The surface that the binder covers on this target, a WGR domain-containing protein from Burkholderiaceae, is a run of β-strand and adjoining loop rich in exposed phenylalanine, with charged and polar residues around it. The binder is a nanobody. Binding effects are assessed by computation alone: the structures and the outcomes both come from modelling, and nothing here is measured. Residues are numbered sequentially along each chain.

Target sequence: MIAVPPIDLKQGHVARWESTTRFYELRLFRDFFGSPVALRSWGQKDGTRIRTLQTILEADHECAPLFRLVIKRMRGRPYTLCKIC

Starting nanobody sequence: QVQLVESGGGSVQAGGSLRLSCVASGDTFSIYYMGWFRQAPGKEREGVAALRTSDGTTYYADSVKGRFTVSLDNAKNTVYLQMNSLKPEDTALYYCAALTSYYYGAIPRAGFVYWGQGTQVTVSA

A model of the two together, with the target as the first chain:
Amino acid sequence: MIAVPPIDLKQGHVARWESTTRFYELRLFRDFFGSPVALRSWGQKDGTRIRTLQTILEADHECAPLFRLVIKRMRGRPYTLCKIC
Amino acid sequence: QVQLVESGGGSVQAGGSLRLSCVASGDTFSIYYMGWFRQAPGKEREGVAALRTSDGTTYYADSVKGRFTVSLDNAKNTVYLQMNSLKPEDTALYYCAALTSYYYGAIPRAGFVYWGQGTQVTVSA
Repeated sequence: MIAVPPIDLKQGHVARWESTTRFYELRLFRDFFGSPVALRSWGQKDGTRIRTLQTILEADHECAPLFRLVIKRMRGRPYTLCKIC
Repeated sequence: QVQLVESGGGSVQAGGSLRLSCVASGDTFSIYYMGWFRQAPGKEREGVAALRTSDGTTYYADSVKGRFTVSLDNAKNTVYLQMNSLKPEDTALYYCAALTSYYYGAIPRAGFVYWGQGTQVTVSA
């Protein structure tokens, strides 16, 4: 099981999975107003058919559970984890 | 490179008004967002107001909505922060900042990489 790093929203976090032609990416960051934001992106690696889902979280403590949920769901898919920081 | 210079800070009584200015120079065509942050002693720096340069869209912290107005004068490469109905809680060092990447949703705080030196605003009771 891949461990979630300690959450640091000043630096932000990225986890990226890829197949041969597609990607799935999660970014966690603090927005202009100080809110924690999760940005999920997926599509073709060549930049086509990109979709995003932005979630503005109410509290910082919500970041780690969301990160763990995404990692768990991606373990069941034919993707390779390319980056987690 | 982008350089930012703030001015217009000072001391006012509660209920008063101030207008801050931030003049941008250098590679100003690369600026997608201009923003104002503030930092009071012992507190973290916080975003106050921002403006997207392409279409003039504005963003405000809840604590300043209805009292502060951000605006841009493209001819002068100057962003303004009009601060009305000032409160002692608005006392802080105010910074102008610039972001040179476009974002479709929330604006990442860490994306602001150009900063002015700050201008002090003091609001007395």

In the starting model, the target's Phe32 is the center of the site. The binder's Phe37, Ala50 and Phe112 lie against it, and Ile107 pairs with it backbone to backbone. Ala61 rests on the target's Phe33. In CDR3, Ala106 touches Phe29 and Val37 and its backbone hydrogen-bonds to Gln54, while Pro108 covers Phe29. Arg109 pairs with Arg30 backbone to backbone, and its side chain hydrogen-bonds to the backbone of Phe32. This design is the first baseline, and each mutant below is compared with the baseline of its moment.

The first mutant carries a single CDR3 substitution, I107T. For the binder in complex with the target, the I107T variant is predicted to be a strongly affinity-reducing change. Ile107 forms a backbone pair with the target's Phe32; with Thr107 the model finds no dependable placement, so no new contacts can be read. Threonine is smaller and more polar than isoleucine, which probably suits a phenylalanine neighbor less well. The baseline is unchanged.

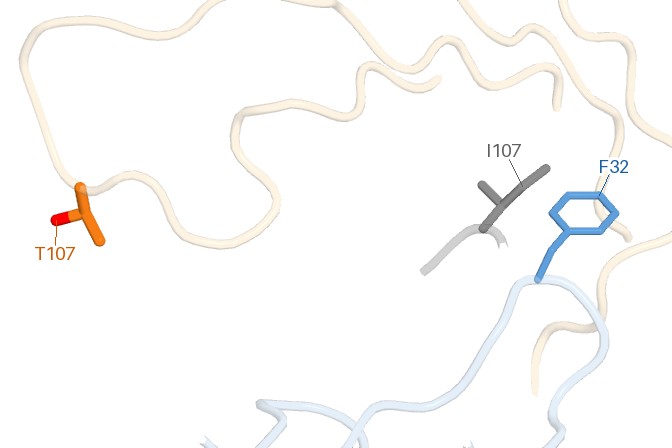
Close-up of I107T laid onto the baseline's pose, with the old side chain gray, the new one orange and the target's Phe32 blue. Each close-up shows one of several predicted models, with close polar atoms joined by dashes; the description keeps to bonds found in a majority of the models.

The next mutant combines Y59H in CDR2 with A110V in CDR3. For this pair, the predicted affinity shows a loss. Tyr59 only grazes the target's Phe33, whereas His59 sits firmly against it. Ala110 lightly meets Lys10 and Arg30, and Val110 keeps only the light touch on Lys10. The contacts do not explain the result, since the clearest change is a gain at position 59. The baseline stays in place.

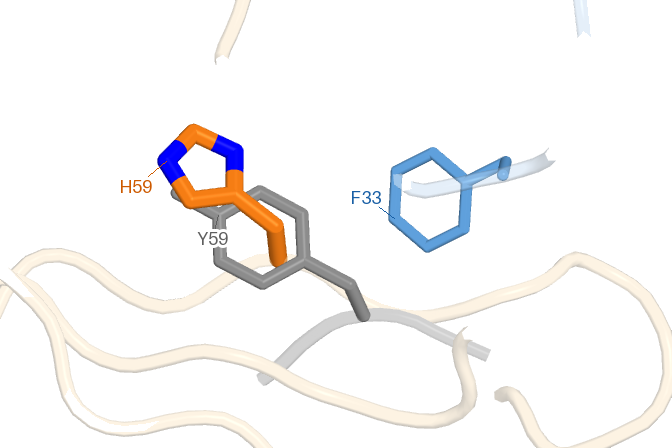
Close-up of Y59H beside the target's Phe33.

A single CDR3 substitution follows, P108S. With P108S, the association of this binder with the target is predicted to improve. Both Pro108 and Ser108 rest on the target's Phe29, so the differences lie in the neighbors: Tyr103 now reaches Arg27, Tyr104 reaches Ser41, and Ile107 adds side-chain contact with Phe32. In exchange, Ala106 gives up Val37 and its backbone hydrogen bond to Gln54. The benefit may come from this resettling of the loop rather than from the serine itself. P108S is carried forward as the new baseline.

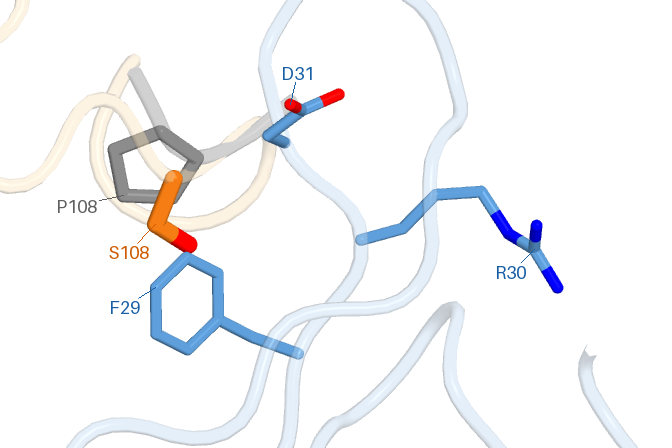
Close-up of P108S with the target's Phe29, Arg30 and Asp31.

Y59V and S108R are then made together. Swapped into the baseline, the pair is predicted to impair binding to the target severely. In this baseline Tyr59 lies against the target's Phe33 and Ser108 against Phe29; the mutant has no reliably modelled position for either replacement. Valine lacks tyrosine's aromatic ring, and arginine puts a long, charged chain where a small residue sat, so either could plausibly do harm. The two are not separated here, and the baseline is kept.

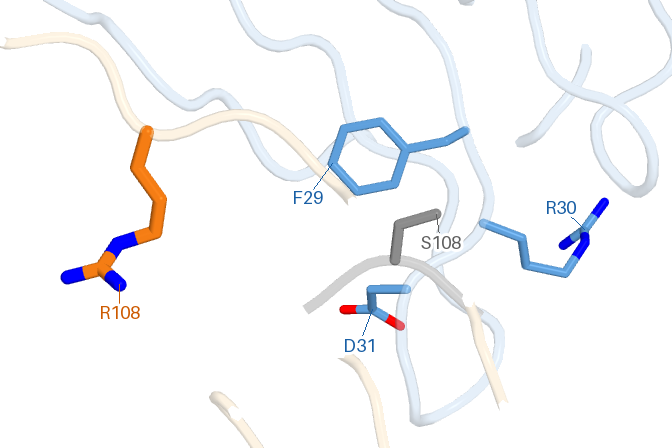
Close-up of S108R laid onto the baseline's pose, with the target's Phe29, Arg30 and Asp31.

The following mutant pairs two CDR3 substitutions, Y104H and R109K. For the binder in complex with the target, this double variant is predicted to be an affinity-reducing change. Tyr104 presses on the target's Ser41, Ile50 and Thr52, while His104 makes only light contact with Leu39, Ser41 and Thr52. Arg109 contacts Arg30, Asp31 and Phe32, and its side chain hydrogen-bonds to the backbone of the latter two; Lys109 retains just the backbone pairing with Arg30. The loss of contact at both positions fits the outcome, though their shares are unknown. The baseline does not move.

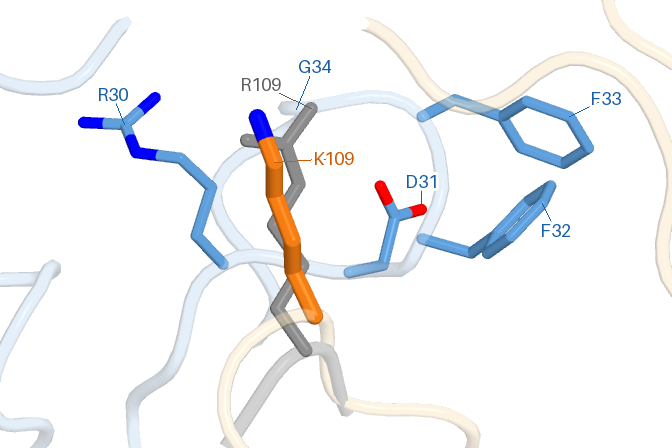
Close-up of R109K with target residues Arg30, Asp31, Phe32, Phe33 and Gly34.

Position 109 is next changed alone, by R109Y. For mutant R109Y, the predicted affinity is at parity. Tyr109 keeps the backbone pairing with the target's Arg30 and lies against Lys10 and Arg30, but it lacks arginine's side-chain hydrogen bonds and its contacts with Asp31 and Phe32. Elsewhere, the binder's Gly47 gains a backbone pairing with Phe32. Tyrosine's broad aromatic ring may make up for the lost polar contacts. With no advantage shown, the baseline retains Arg109.

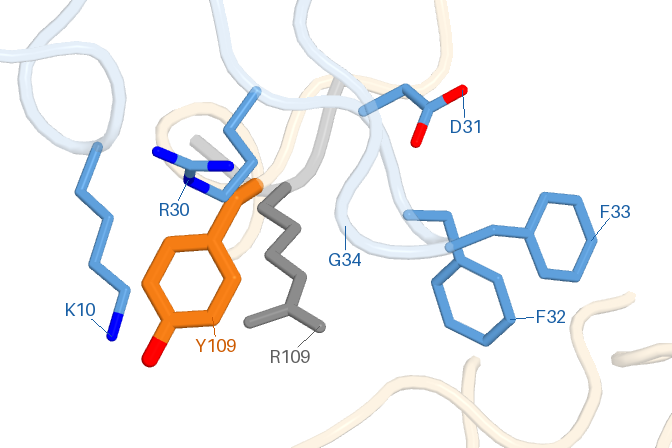
Close-up of R109Y with target residues Lys10, Arg30, Asp31, Phe32, Phe33 and Gly34.

The same position is also tested with R109Q. With R109Q, the association of this binder with the target is predicted to hold. Gln109 preserves every arginine contact: the backbone pairing with Arg30, the contacts with Arg30, Asp31 and Phe32, and the side-chain hydrogen bonds to the backbone of Asp31 and Phe32. Gly47 again gains its pairing with Phe32. Glutamine is polar but uncharged, so a positive charge seems dispensable here. The baseline remains as it was.

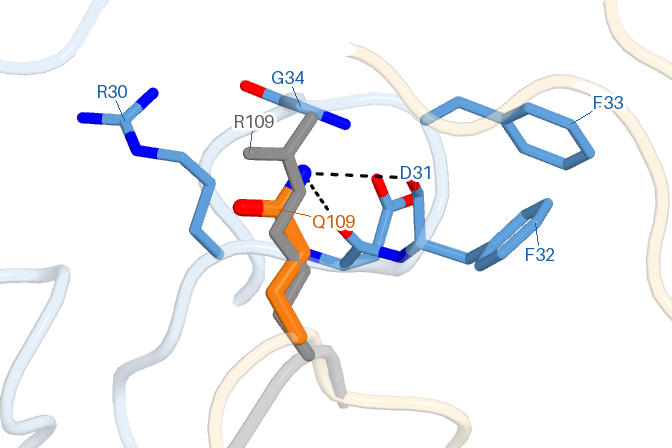
Close-up of R109Q with target residues Arg30, Asp31, Phe32, Phe33 and Gly34.

Another double mutant joins Y104D with A110V. Swapped into the baseline, these substitutions are predicted to impair binding to the target by a large margin. Tyr104's contacts with Ser41, Ile50 and Thr52 disappear, and Asp104 merely brushes Leu39. At position 110, alanine and valine alike make only slight contact with Lys10. A short, charged side chain is a poor substitute for a large aromatic one beside Ile50, which probably contributes, though A110V is not cleared. The baseline is unaltered.

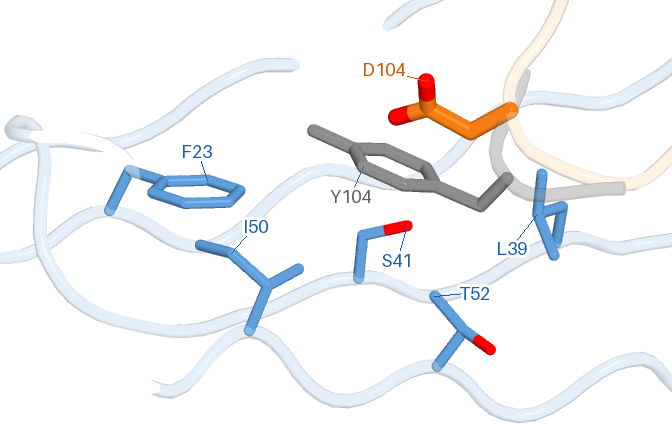
Close-up of Y104D with target residues Phe23, Leu39, Ser41, Ile50 and Thr52.

A50N in CDR2 is then combined with Y104H in CDR3. For the binder in complex with the target, this variant is predicted to be a strongly affinity-reducing change. Ala50 lies against the target's Phe32, and Tyr104 against Ser41, Ile50 and Thr52; the model cannot settle the mutant well enough to show what replaces those contacts. Asparagine is larger and more polar than alanine, which may not suit the space beside Phe32. The effects of the two substitutions cannot be told apart, and the baseline stands.

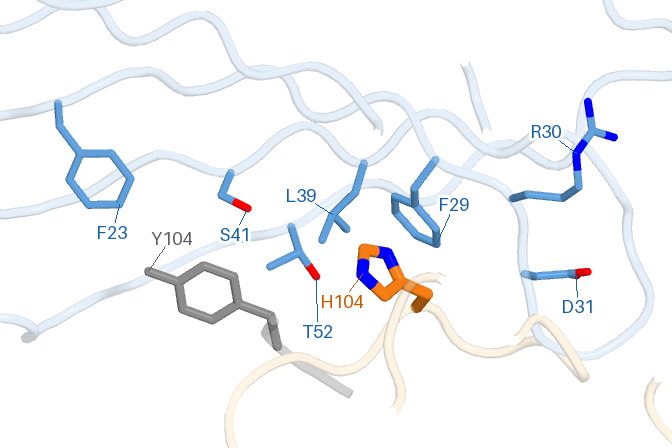
Close-up of Y104H laid onto the baseline's pose, with target residues including Leu39, Ser41 and Thr52.

Two more CDR3 positions change together in S108F and F112L. For this mutant, the predicted affinity shows a large loss. Ser108 touches the target's Phe29 and Phe112 touches Phe32, but neither new residue is placed with confidence. Phenylalanine is far bulkier than serine, and leucine gives up an aromatic ring, so crowding at one site and a weaker contact at the other are both possible causes. The baseline carries on unchanged.

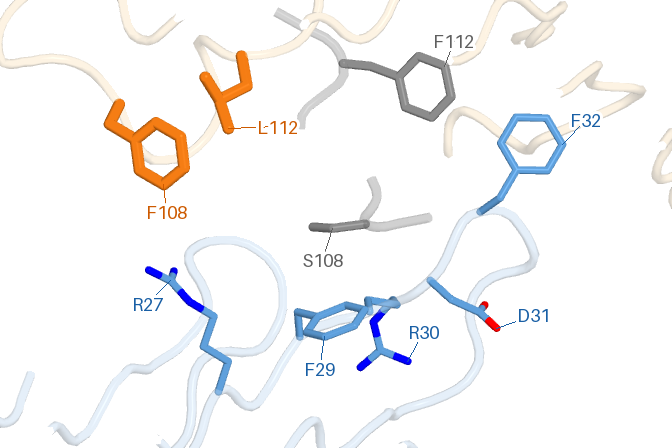
Close-up of S108F and F112L laid onto the baseline's pose, with target residues Arg27, Phe29, Arg30, Asp31 and Phe32.

T58A in CDR2 is paired with I107L in CDR3. With T58A and I107L, the association of this binder with the target is predicted to improve. Neither Thr58 nor Ala58 makes lasting contact with the target. Leu107 keeps both the backbone pairing with Phe32 and the side-chain contact that Ile107 had, and Tyr103 gains a hydrogen bond to the target's Ser41. Leucine matches isoleucine in size and greasiness, which may be why the contact survives; the source of the gain is not isolated. Both substitutions enter the new baseline.

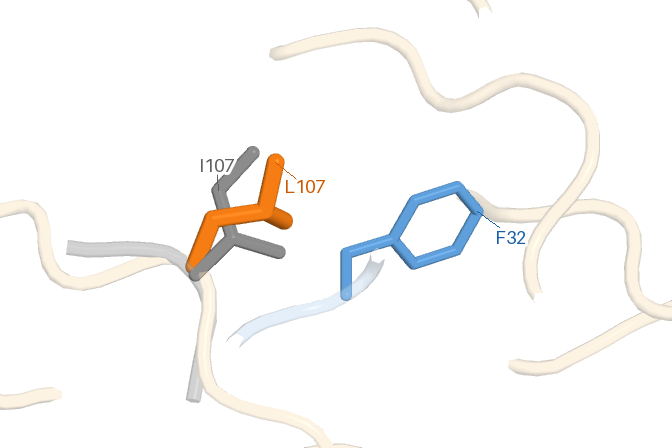
Close-up of I107L beside the target's Phe32.

Y103R and S108N come next as a pair. Swapped into the baseline, they are predicted to impair binding to the target severely. Tyr103 hydrogen-bonds to the target's Glu25 and Ser41 and lies against Glu25, Arg27 and Leu39, while Ser108 covers Phe29. No trustworthy arrangement emerges for the mutant. Arginine loses the aromatic ring and brings a positive charge near Arg27, a plausible handicap, but S108N may share the blame. The baseline holds.

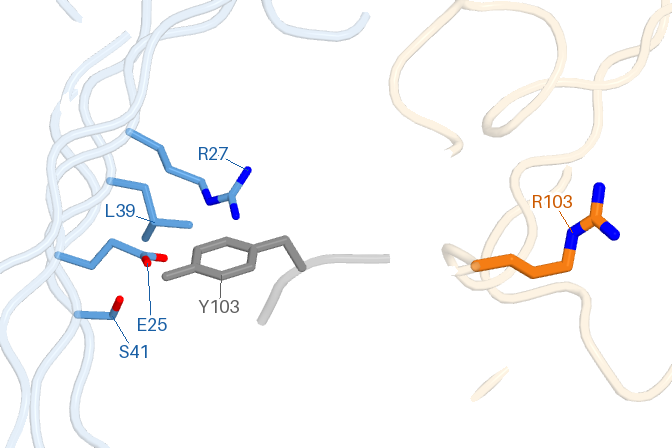
Close-up of Y103R laid onto the baseline's pose, with target residues Glu25, Arg27, Leu39 and Ser41.

Y102D is now joined with R109Q. For the binder in complex with the target, this double variant is predicted to be an affinity-reducing change. Residue 102 has no lasting target contact as either tyrosine or aspartate. Gln109 keeps arginine's hydrogen bonds and adds contact with Arg30. Nearby, however, Tyr103 loses its hydrogen bond to Glu25 and its contacts with Glu25 and Leu39. Those losses accompany the poorer result without proving its cause. The baseline is retained.

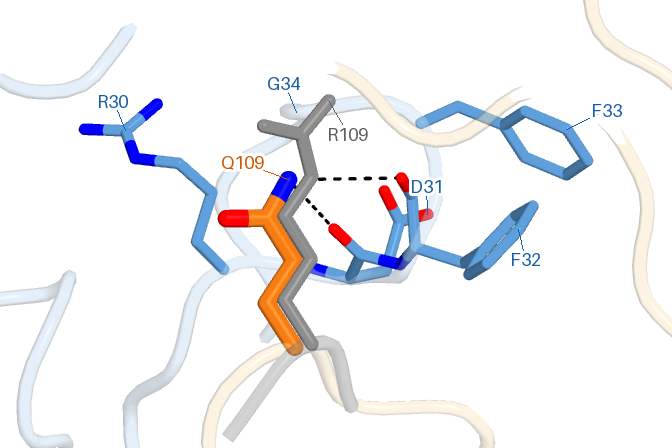
Close-up of R109Q with target residues Arg30, Asp31, Phe32, Phe33 and Gly34.

A single substitution, L107V, returns to position 107. For mutant L107V, the predicted affinity shows a loss. Val107 still pairs with the target's Phe32 through the backbone, but the side-chain contact is gone. Tyr104 gains contact with Phe23, while Tyr103 loses its hydrogen bond to Ser41. Valine is shorter than leucine, which probably accounts for the weaker hold on Phe32. Leu107 stays in the baseline.

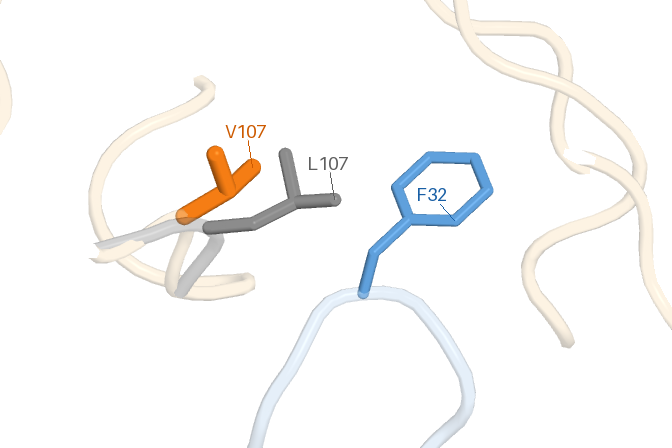
Close-up of L107V beside the target's Phe32.

Y103G and Y104F alter neighboring CDR3 tyrosines. With both in place, the association of this binder with the target is predicted to deteriorate markedly. Tyr103 contacts Glu25, Arg27, Leu39 and Ser41, and Tyr104 contacts Ser41, Ile50 and Thr52; the mutant's own contacts cannot be read with confidence. Glycine has no side chain to replace the first set, whereas phenylalanine only removes a hydroxyl, so Y103G is the likelier culprit, though this is not isolated. The baseline persists.

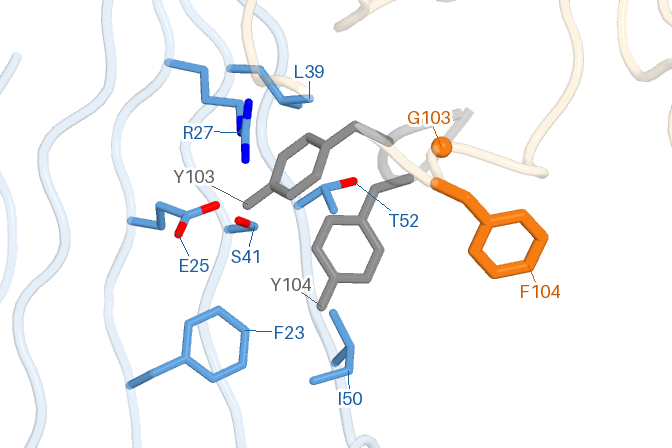
Close-up of Y103G and Y104F laid onto the baseline's pose, with target residues including Glu25, Arg27, Ser41 and Ile50.

G35D in CDR1 is combined with A50F in CDR2. Swapped into the baseline, the two are predicted to impair binding to the target severely. Gly35 lightly touches the target's Phe32 and Ala50 lies against it, but the model gives no secure position to their replacements. Both substitutions add bulk near Phe32, and aspartate adds charge, so crowding is a reasonable inference. Which one matters more is unresolved, and the baseline stays.

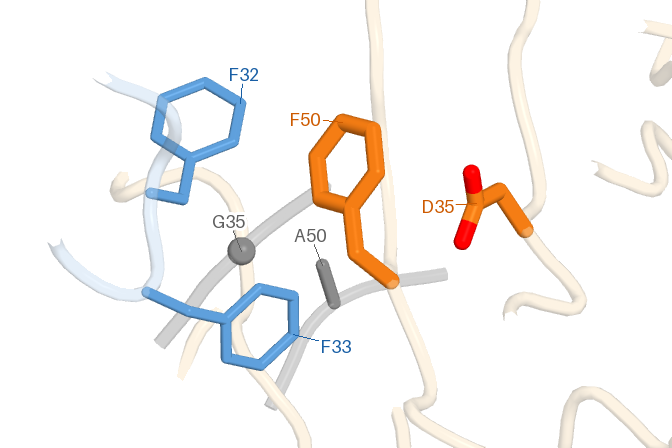
Close-up of G35D and A50F with the target's Phe32 and Phe33.

Y102D appears again, this time with S108P. For the binder in complex with the target, this variant is predicted to be an affinity-enhancing change. Asp102, like Tyr102, makes no lasting contact, and Pro108 rests on the target's Phe29 as Ser108 did. Tyr103 loses its hydrogen bond to Glu25 and its contacts with Glu25 and Leu39. The contacts therefore do not explain the gain, and neither substitution can be credited alone. Both are carried forward.

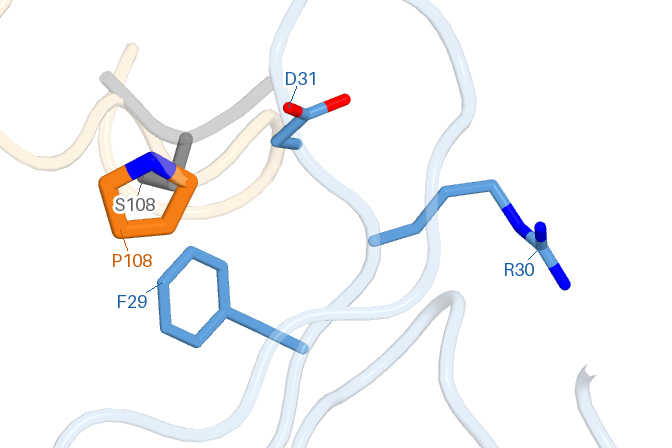
Close-up of S108P with the target's Phe29, Arg30 and Asp31.

This last mutant is the overall best, predicted to bind far better than the starting design, with moderate confidence in its modelled interface. It differs from the start by T58A, Y102D and I107L; position 108 is proline once more.

Final nanobody sequence: QVQLVESGGGSVQAGGSLRLSCVASGDTFSIYYMGWFRQAPGKEREGVAALRTSDGTAYYADSVKGRFTVSLDNAKNTVYLQMNSLKPEDTALYYCAALTSDYYGALPRAGFVYWGQGTQVTVSA

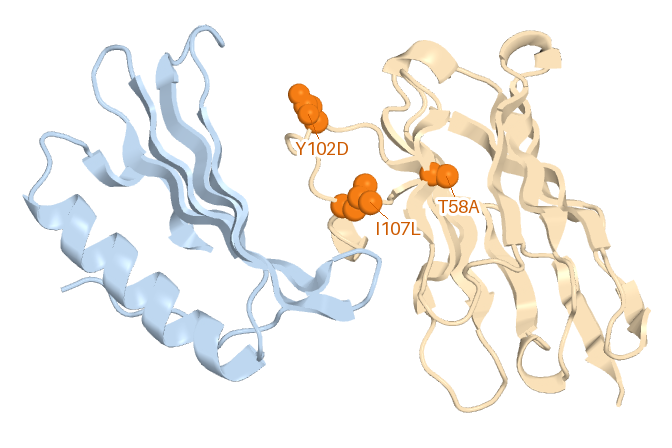
The whole final complex, with the target pale blue, the binder pale orange and the side chains that differ from the start shown as orange spheres.

For this target, the predictions favor a binder that encloses Phe32 and Phe29 and extends aromatic side chains toward the neighboring strands. Position 107 is the best-supported lesson: it wants a large aliphatic side chain alongside its backbone pairing with Phe32, as valine and threonine each fare worse alone. Leucine's advantage over isoleucine rests on a paired change. Position 109 tolerates arginine, glutamine or tyrosine, while lysine is doubtful, having been tried only with Y104H.

The other lessons come mostly from paired changes and are less certain. Tyrosine is favored at 103, facing Arg27, and at 104, facing Ser41, Ile50 and Thr52. Position 108 favors a compact proline or serine over Phe29, with the better choice apparently depending on the surrounding sequence; arginine, phenylalanine and asparagine all appear in poor mutants. Small residues seem best at 35 and 50, near Phe32, and aromatic ones at 112, against Phe32, and at 59, against Phe33. What the predictions advise against is bulk or charge in the tight places around Phe32, and the loss of the aromatic side chains that reach the strands.